Student: Here are the two sequences I'm starting from.
Target, an N-acetylglutamate synthase-like GNAT family acetyltransferase from Micromonosporaceae: MSTHTSDSRVTVRKAVADDAPFIDEALADAFGSTMMAVHDELVDATGDAAAVAERHGNRVGVITYRHDGTQTWEILSLAATEPGTGAGSALLDWLRAEAIRQRVTRLWLVTTNENLAALRFYQRRGFDLLRVERDAVTRARRLKPSIPLEDDGIPIRHELVLELRL
Starting binder, an 81-residue minibinder: MSDYTIEDVYYILFDENGDLPVMIFARKRIYPDGRVKVTLHLVPLNPKSGIDPDAVMDEIAEELRAEGYTIEIKKGKYPFR

This is the structural model for those sequences.
């Protein structure tokens, strides 16, 4: 008799070299490329480090991040390739656990003013809205002209900095 | 000398309502002779989850033993650096 709960389970592990094609594809699907224009620079969204979420042996999401000094990590991207699996929540929980284990005290990220799903997702998980960088997206279009002007009737203009203290 | 490799995996389990899953940290030590020893820890990030963490640990341990692994369940602080 089986008592396993494996059908509802997500596993998360640190990415290895063989994950690079999956990560590149997931980020290209989410952002149109692996380069992002954020806080006035072009950033390789694959970051310094990544973790991969898996379900039933299939990769279903990725979180990428980079080191910002010795006690702060910046989340660069979070992409779930299969909605409704909890992959985004699992990846963020992984990152919190790893950050604490490595004595990181602060996680932060940048999203944009029209991204209501991201604002809801991160704030529900303890992130605080730290700062609005007015018109930062307007400047970002100088670096990446393909950034859309609006989404669902909302002009895309500002960067919003979110922060989690650990 | 000790020629094992380490593979770390987090198991994340959700209940029907869960933004607060139960997390189990598993450190696999894979030895050249084929033995695999797995140490399981409860990660204390979501203490208010409705899922019974001891039951989850036992289920994961049972599954891993069926694959031929030696399992040790650690109570207390999960590892840190």
Where do they meet?

Tutor: Mostly along the binder's first strand. Binder Tyr10 and Ile12 make backbone hydrogen bonds with target Val12 and Val10, so the two strands pair. Beside that target strand lies a helix offering Ala90, Asp93, Trp94, Ala97, Glu98 and Arg101. Binder Tyr10 packs on Trp94 and Ala97 and hydrogen-bonds to Glu98, while binder Glu63 forms a salt bridge with target Arg9. All of this is computed, not measured: a model generates the interfaces, and scoring them predicts the effects on binding.

Student: The first design puts isoleucine in place of Tyr10 and leucine in place of Phe14. What happens?

Tutor: This pair is predicted to destabilize the complex strongly, so the starting design remains the incumbent. Tyr10 has the contacts just described, and Phe14 packs on target Gly86, Ser89 and Ala90. With both changed, the model finds no placement it trusts. Isoleucine can't offer Glu98 a side-chain hydrogen bond, which probably hurts, but the two substitutions aren't separated.

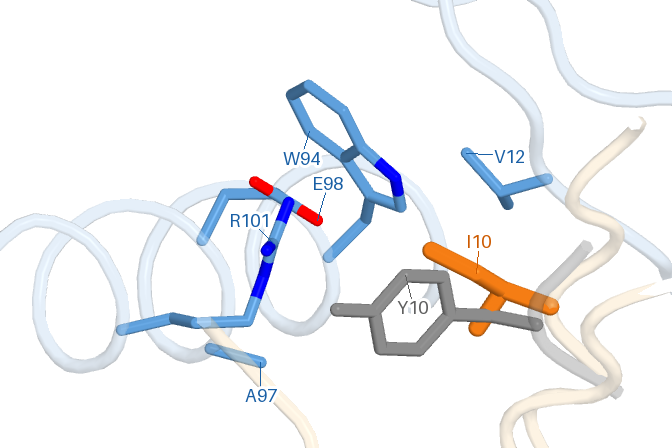
Isoleucine in place of binder Tyr10, laid onto the earlier pose, with the old side chain gray, the new one orange, and target residues including Trp94, Ala97 and Glu98 blue. These views use one predicted model apiece and draw its polar contacts as dashes; the description keeps to bonds found in a majority of the models.

Student: Next, three substitutions on the starting design: glutamine in place of Leu13, phenylalanine in place of Leu45, and arginine in place of Glu63.

Tutor: A large loss again: the trio is predicted to destabilize the complex, and the incumbent stands. Before the change, Leu13 packs on target Arg9, Leu45 packs on Arg96 and Ala97, and Glu63 pairs with Arg9. Afterwards the predicted pose is too uncertain to read contacts from. Arginine at 63 would set positive charge against Arg9, a likely contributor, though the blame can't be divided.

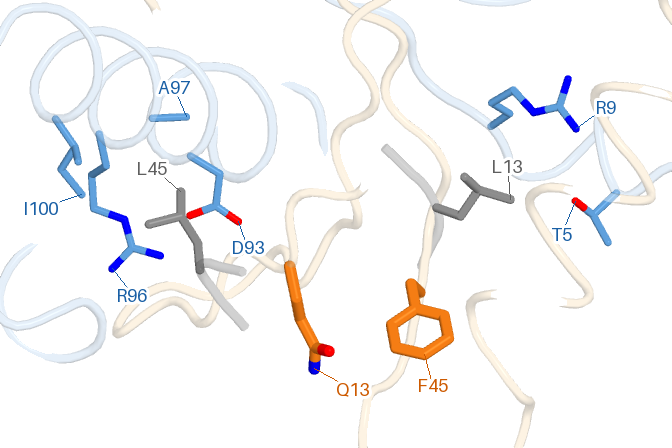
Phenylalanine in place of binder Leu45 and glutamine in place of Leu13, laid onto the earlier pose, near target Arg9, Arg96 and Ala97.

Student: What about tryptophan in place of Ile12, serine in place of Phe14 and methionine in place of Phe80?

Tutor: The complex is predicted to be strongly destabilized, and nothing is carried forward. Ile12 sits mid-strand, packing on target Val12 and Ala90, while Phe80, in the C-terminal loop, packs on Arg101. None of these contacts can be followed into the new design, whose pose is unreliable. Tryptophan may be too large for Ile12's place, and serine gives up most of Phe14's greasy surface; either could matter.

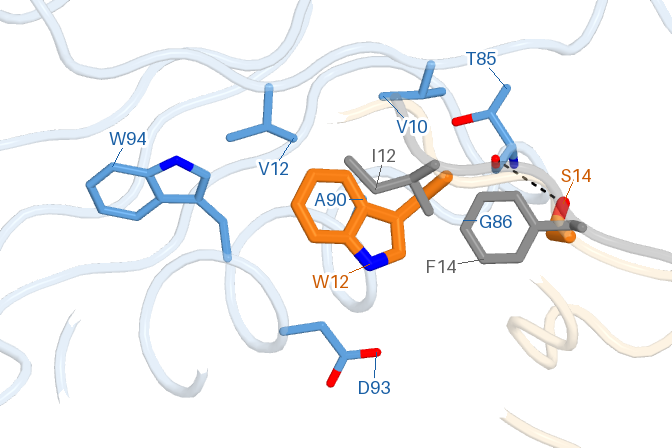
Tryptophan in place of binder Ile12 and serine in place of Phe14, near target Val10, Val12, Gly86 and Ala90.

Student: Now tryptophan in place of Tyr11, with isoleucine in place of Phe14.

Tutor: Predicted to destabilize the complex, and by a wide margin; the incumbent holds. Tyr11 packs on target Arg9 and Thr11, and Phe14 on the Gly86, Ser89 and Ala90 patch. The model loses confidence in where the binder sits. Isoleucine keeps Phe14 greasy but loses its aromatic ring, which may count, yet the change at Tyr11 could equally be responsible.

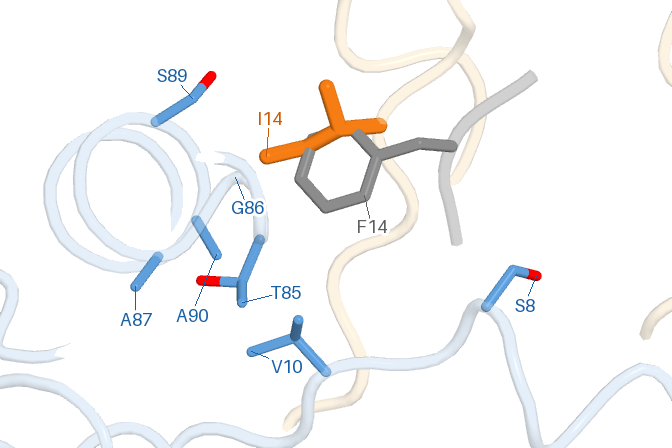
Isoleucine in place of binder Phe14, laid onto the earlier pose, near target Gly86, Ser89 and Ala90.

Student: The next design has methionine in place of Leu13 and isoleucine in place of Val36.

Tutor: This one is predicted to stabilize the complex, so it becomes the incumbent. Met13 packs on target Arg9 just as Leu13 does, and position 36, on the third strand, has no steady target contact before or after. The contacts therefore don't explain the gain. They show only that methionine, also greasy and flexible, is tolerated against Arg9.

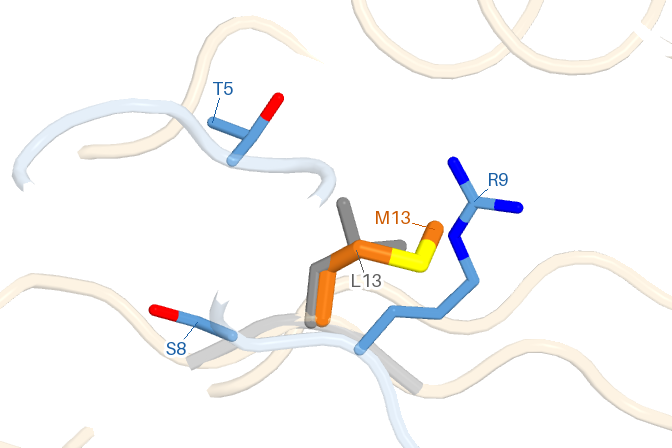
Methionine in place of binder Leu13, near target Thr5, Ser8 and Arg9.

Student: On that new incumbent, tryptophan replaces Asp8 and alanine replaces Tyr10.

Tutor: Together they are predicted to destabilize the complex severely, and both are dropped. Asp8 lies at the edge of contact with target Arg13 and Arg101; Tyr10 still packs on Trp94 and Ala97 and hydrogen-bonds to Glu98. No dependable pose survives. Alanine removes nearly all of the tyrosine side chain, and tryptophan removes a negative charge near two arginines, so each is a plausible cause.

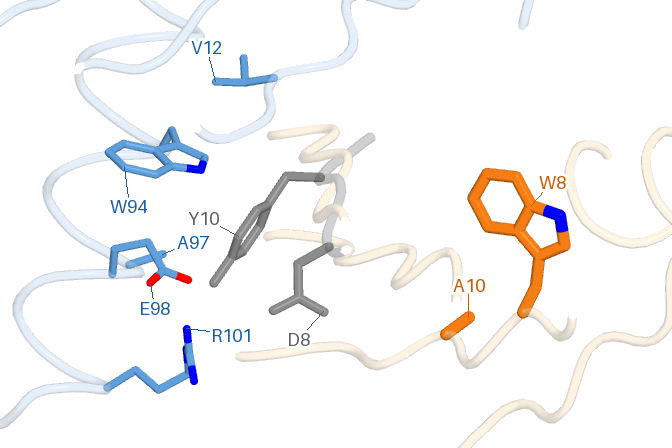
Alanine in place of binder Tyr10 and tryptophan in place of Asp8, laid onto the earlier pose, near target Trp94, Glu98 and Arg101.

Student: Then threonine in place of Pro79 and valine in place of Phe80, both in the C-terminal loop.

Tutor: The pair is predicted to destabilize the complex, though less drastically, and the incumbent stays. Here the pose holds: Val80 still packs on target Ile100 and Arg101, as Phe80 does, and position 79 only grazes Arg101 either way. The listed contacts don't account for the loss. Valine's smaller surface may be part of it.

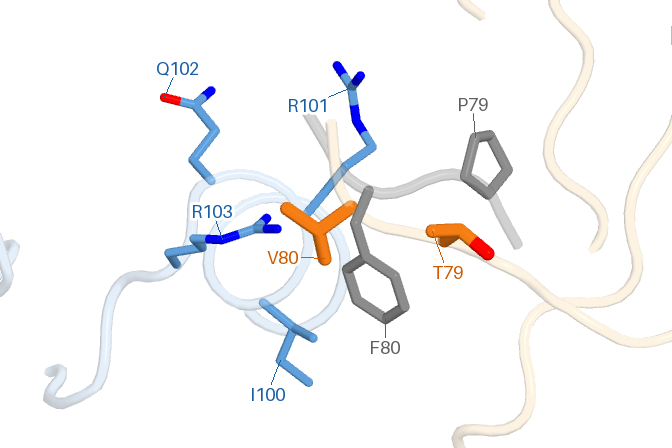
Valine in place of binder Phe80 and threonine in place of Pro79, near target Ile100 and Arg101.

Student: Same loop: tryptophan in place of Tyr78 and leucine in place of Phe80?

Tutor: These two are predicted to stabilize the complex, and both are carried forward. Tyr78 packs on target Arg101 alone, whereas Trp78 also covers Ala97 and Ile100. Leu80, meanwhile, touches Ile100 and Arg101 more lightly than Phe80 does. Tryptophan's larger aromatic surface plausibly outweighs that, although the two changes arrive together.

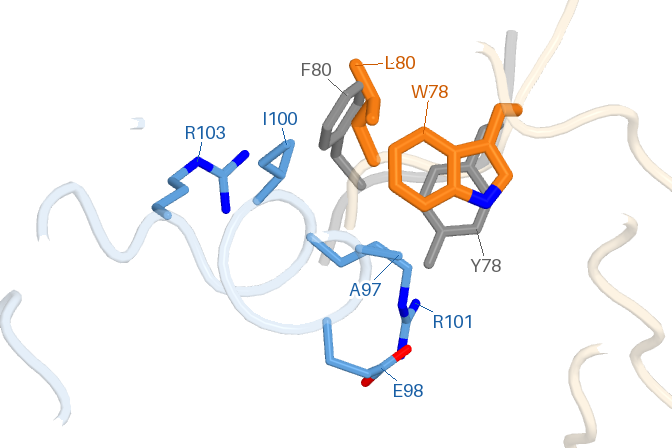
Tryptophan in place of binder Tyr78 and leucine in place of Phe80, near target Ala97, Ile100 and Arg101.

Student: Now asparagine in place of Phe14 and tyrosine in place of His41.

Tutor: Destabilizing, by prediction, so the incumbent is unchanged. Phe14 packs on target Val10, Gly86, Ser89 and Ala90; Asn14 merely brushes Ser8. Small and polar, asparagine probably can't replace that greasy contact. Position 41 has no steady target contact, but its share isn't isolated. The C-terminal end shifts too, with Arg81 losing a backbone hydrogen bond to target Arg101 and nearing the like-charged Arg103.

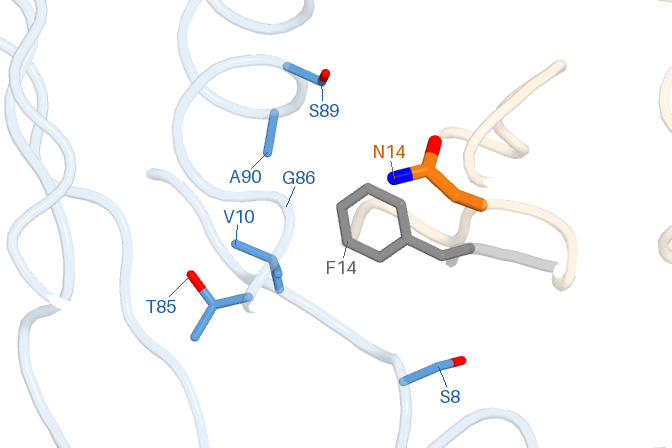
Asparagine in place of binder Phe14, near target Val10, Gly86, Ser89 and Ala90.

Student: Three more on the incumbent: tryptophan in place of Val9, tyrosine in place of Ile12, and tyrosine in place of Arg27.

Tutor: The complex is predicted to be heavily destabilized, and all three are discarded. Val9 packs on target Thr11, Ile12 on Val12 and Ala90, and Arg27 sits near Arg101, an unfavorable like-charge pairing. The pose becomes untrustworthy, so any relief from removing that charge can't be seen. Larger aromatics at 9 and 12 may crowd the paired strands.

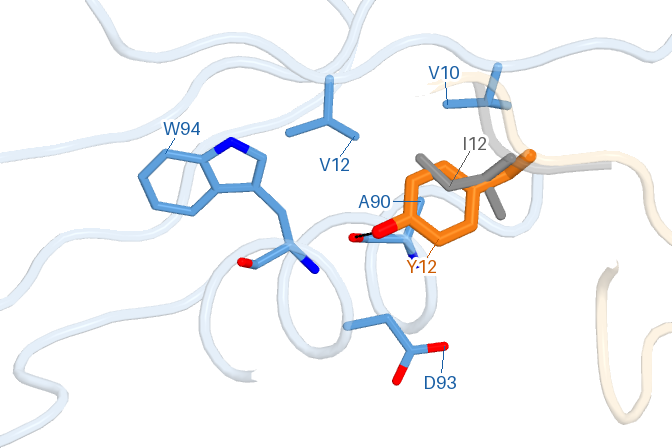
Tyrosine in place of binder Ile12, near target Val10, Val12 and Ala90.

Student: What if lysine replaces Asp8 and isoleucine replaces Leu45?

Tutor: A large destabilization is predicted, so the incumbent remains. Asp8 borders target Arg13 and Arg101, and Leu45 packs on Arg96 and Ala97; neither contact can be traced in the new design, which lacks a credible pose. Lysine puts positive charge beside arginines, likely unfavorable, but the leucine change is not ruled out.

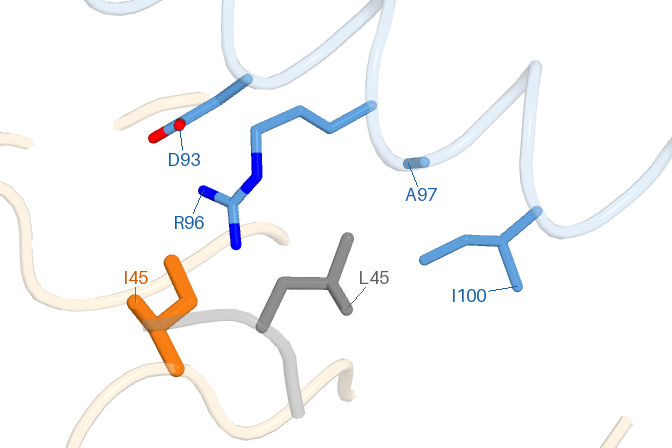
Isoleucine in place of binder Leu45, laid onto the earlier pose, near target Arg96 and Ala97.

Student: And arginine in place of Tyr10, with isoleucine in place of Leu20?

Tutor: Again the complex is predicted to be strongly destabilized, and neither change is kept. Leu20 has no steady target contact, whereas Tyr10 is central. Arginine could in principle attract target Glu98, but it lacks the aromatic ring that packs on Trp94 and Ala97. That may be why the pose fails, with Leu20's role untested.

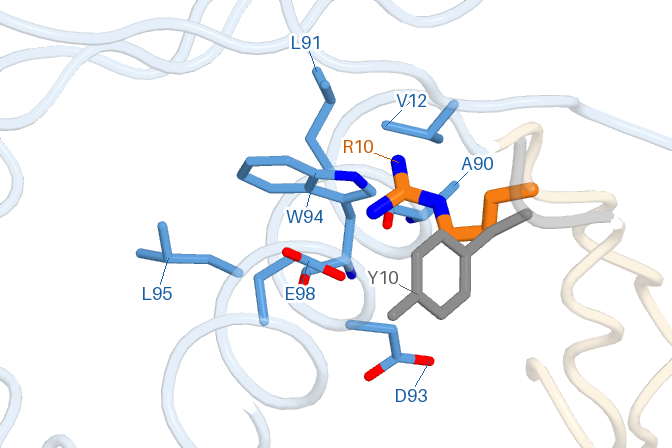
Arginine in place of binder Tyr10, laid onto the earlier pose, near target Trp94 and Glu98.

Student: This design changes residues away from the target: alanine in place of Pro21, tyrosine in place of His41 and valine in place of Ile51.

Tutor: It is predicted to stabilize the complex and becomes the incumbent. None of the three has a steady target contact before or after. Elsewhere, Ile60 now packs on target Arg9, while Phe14 loses Gly86 and Arg81 loses its backbone hydrogen bond to Arg101. That mixture doesn't explain the gain.

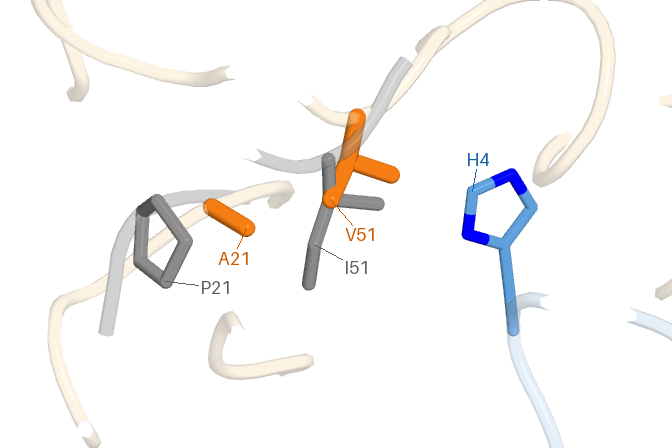
Valine in place of binder Ile51 and alanine in place of Pro21, with target His4 drawn.

Student: Asparagine in place of Phe14 returns, now with lysine in place of Arg29.

Tutor: This time the complex is predicted to be neither stabilized nor destabilized to any real extent, so the incumbent stays. Phe14's packing on target Ser89 and Ala90 weakens to light touches, and position 29 faces no target residue steadily. Ile12 gains packing on Asp93 and Trp94, and Asp19 gains a salt bridge with Arg124, which may offset the loss.

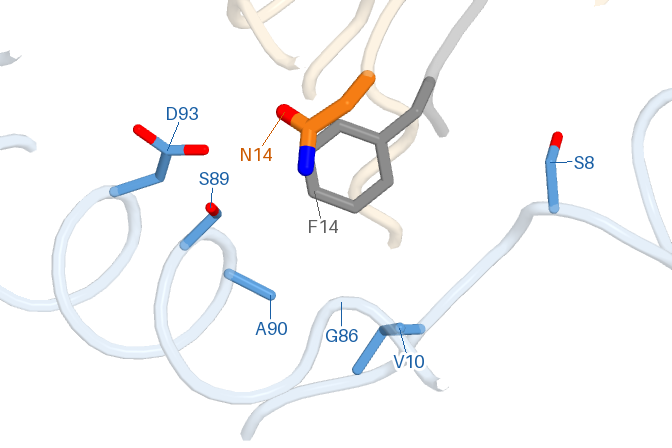
Asparagine in place of binder Phe14, near target Ser89, Ala90 and Asp93.

Student: Finally, glutamate in place of Lys37 and lysine in place of Leu80.

Tutor: The pair is predicted to destabilize the complex, and the incumbent survives. Leu80 packs on target Arg101, but Lys80 has no steady contact. Like charges repel, which probably keeps lysine away from that arginine. Position 37 is clear of the target, though its effect isn't tested alone.

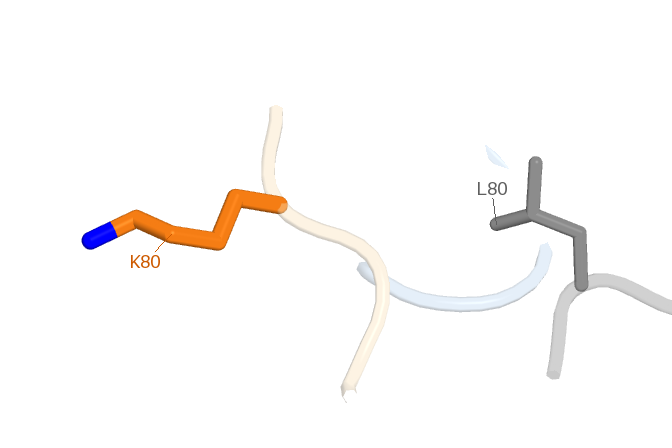
Lysine in place of binder Leu80, with the old binder laid onto the new pose and no target residue close enough to be drawn.

Student: So which design ends up best?

Tutor: The one with Met13, Ala21, Ile36, Tyr41, Val51, Trp78 and Leu80, predicted to be far more stable in complex than the start.
Final binder: MSDYTIEDVYYIMFDENGDLAVMIFARKRIYPDGRIKVTLYLVPLNPKSGVDPDAVMDEIAEELRAEGYTIEIKKGKWPLR

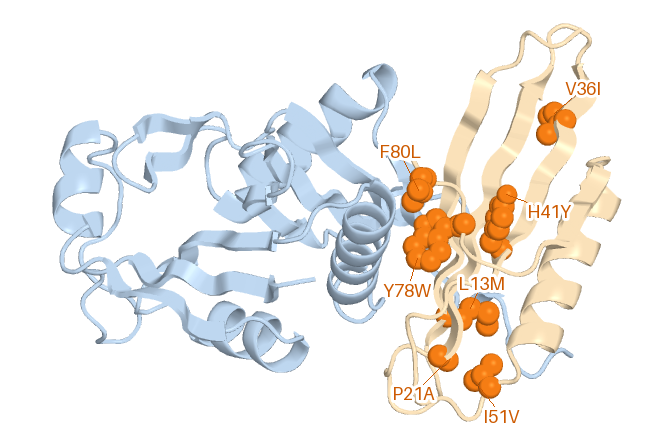
The whole final complex, with the target pale blue, the binder pale orange, and side chains that differ from the start as orange spheres.

Student: What does this target want from a binder, then?

Tutor: The predictions favor a first strand that pairs with target Val10 and Val12. Tyrosine at 10 suits Trp94, Ala97 and Glu98: isoleucine, alanine and arginine all appear in failed designs, though always with a partner change. Keep a mid-sized greasy residue at 12, where tryptophan and tyrosine feature in failures, and a greasy one at 13, against Arg9.

Arginines dominate the rest of the site, so acidic side chains fit there. In the final model Asp8 pairs with Arg101, and Glu59 and Glu63 with Arg9. Avoid adding positive charge at 8, 63 or 80, while remembering that each such test included other changes. Arg27 still sits near Arg101, an unresolved weakness.

At the C-terminal loop, a broad aromatic at 78 with leucine at 80 is the favored combination. Leucine at 45 is the safer choice, since phenylalanine and isoleucine both occur in failed sets. Position 14 is less settled: phenylalanine packs well, yet asparagine looks harmful in one background and neutral in another. And residues away from the interface deserve attention, because changes there accompany gains that contacts alone don't explain.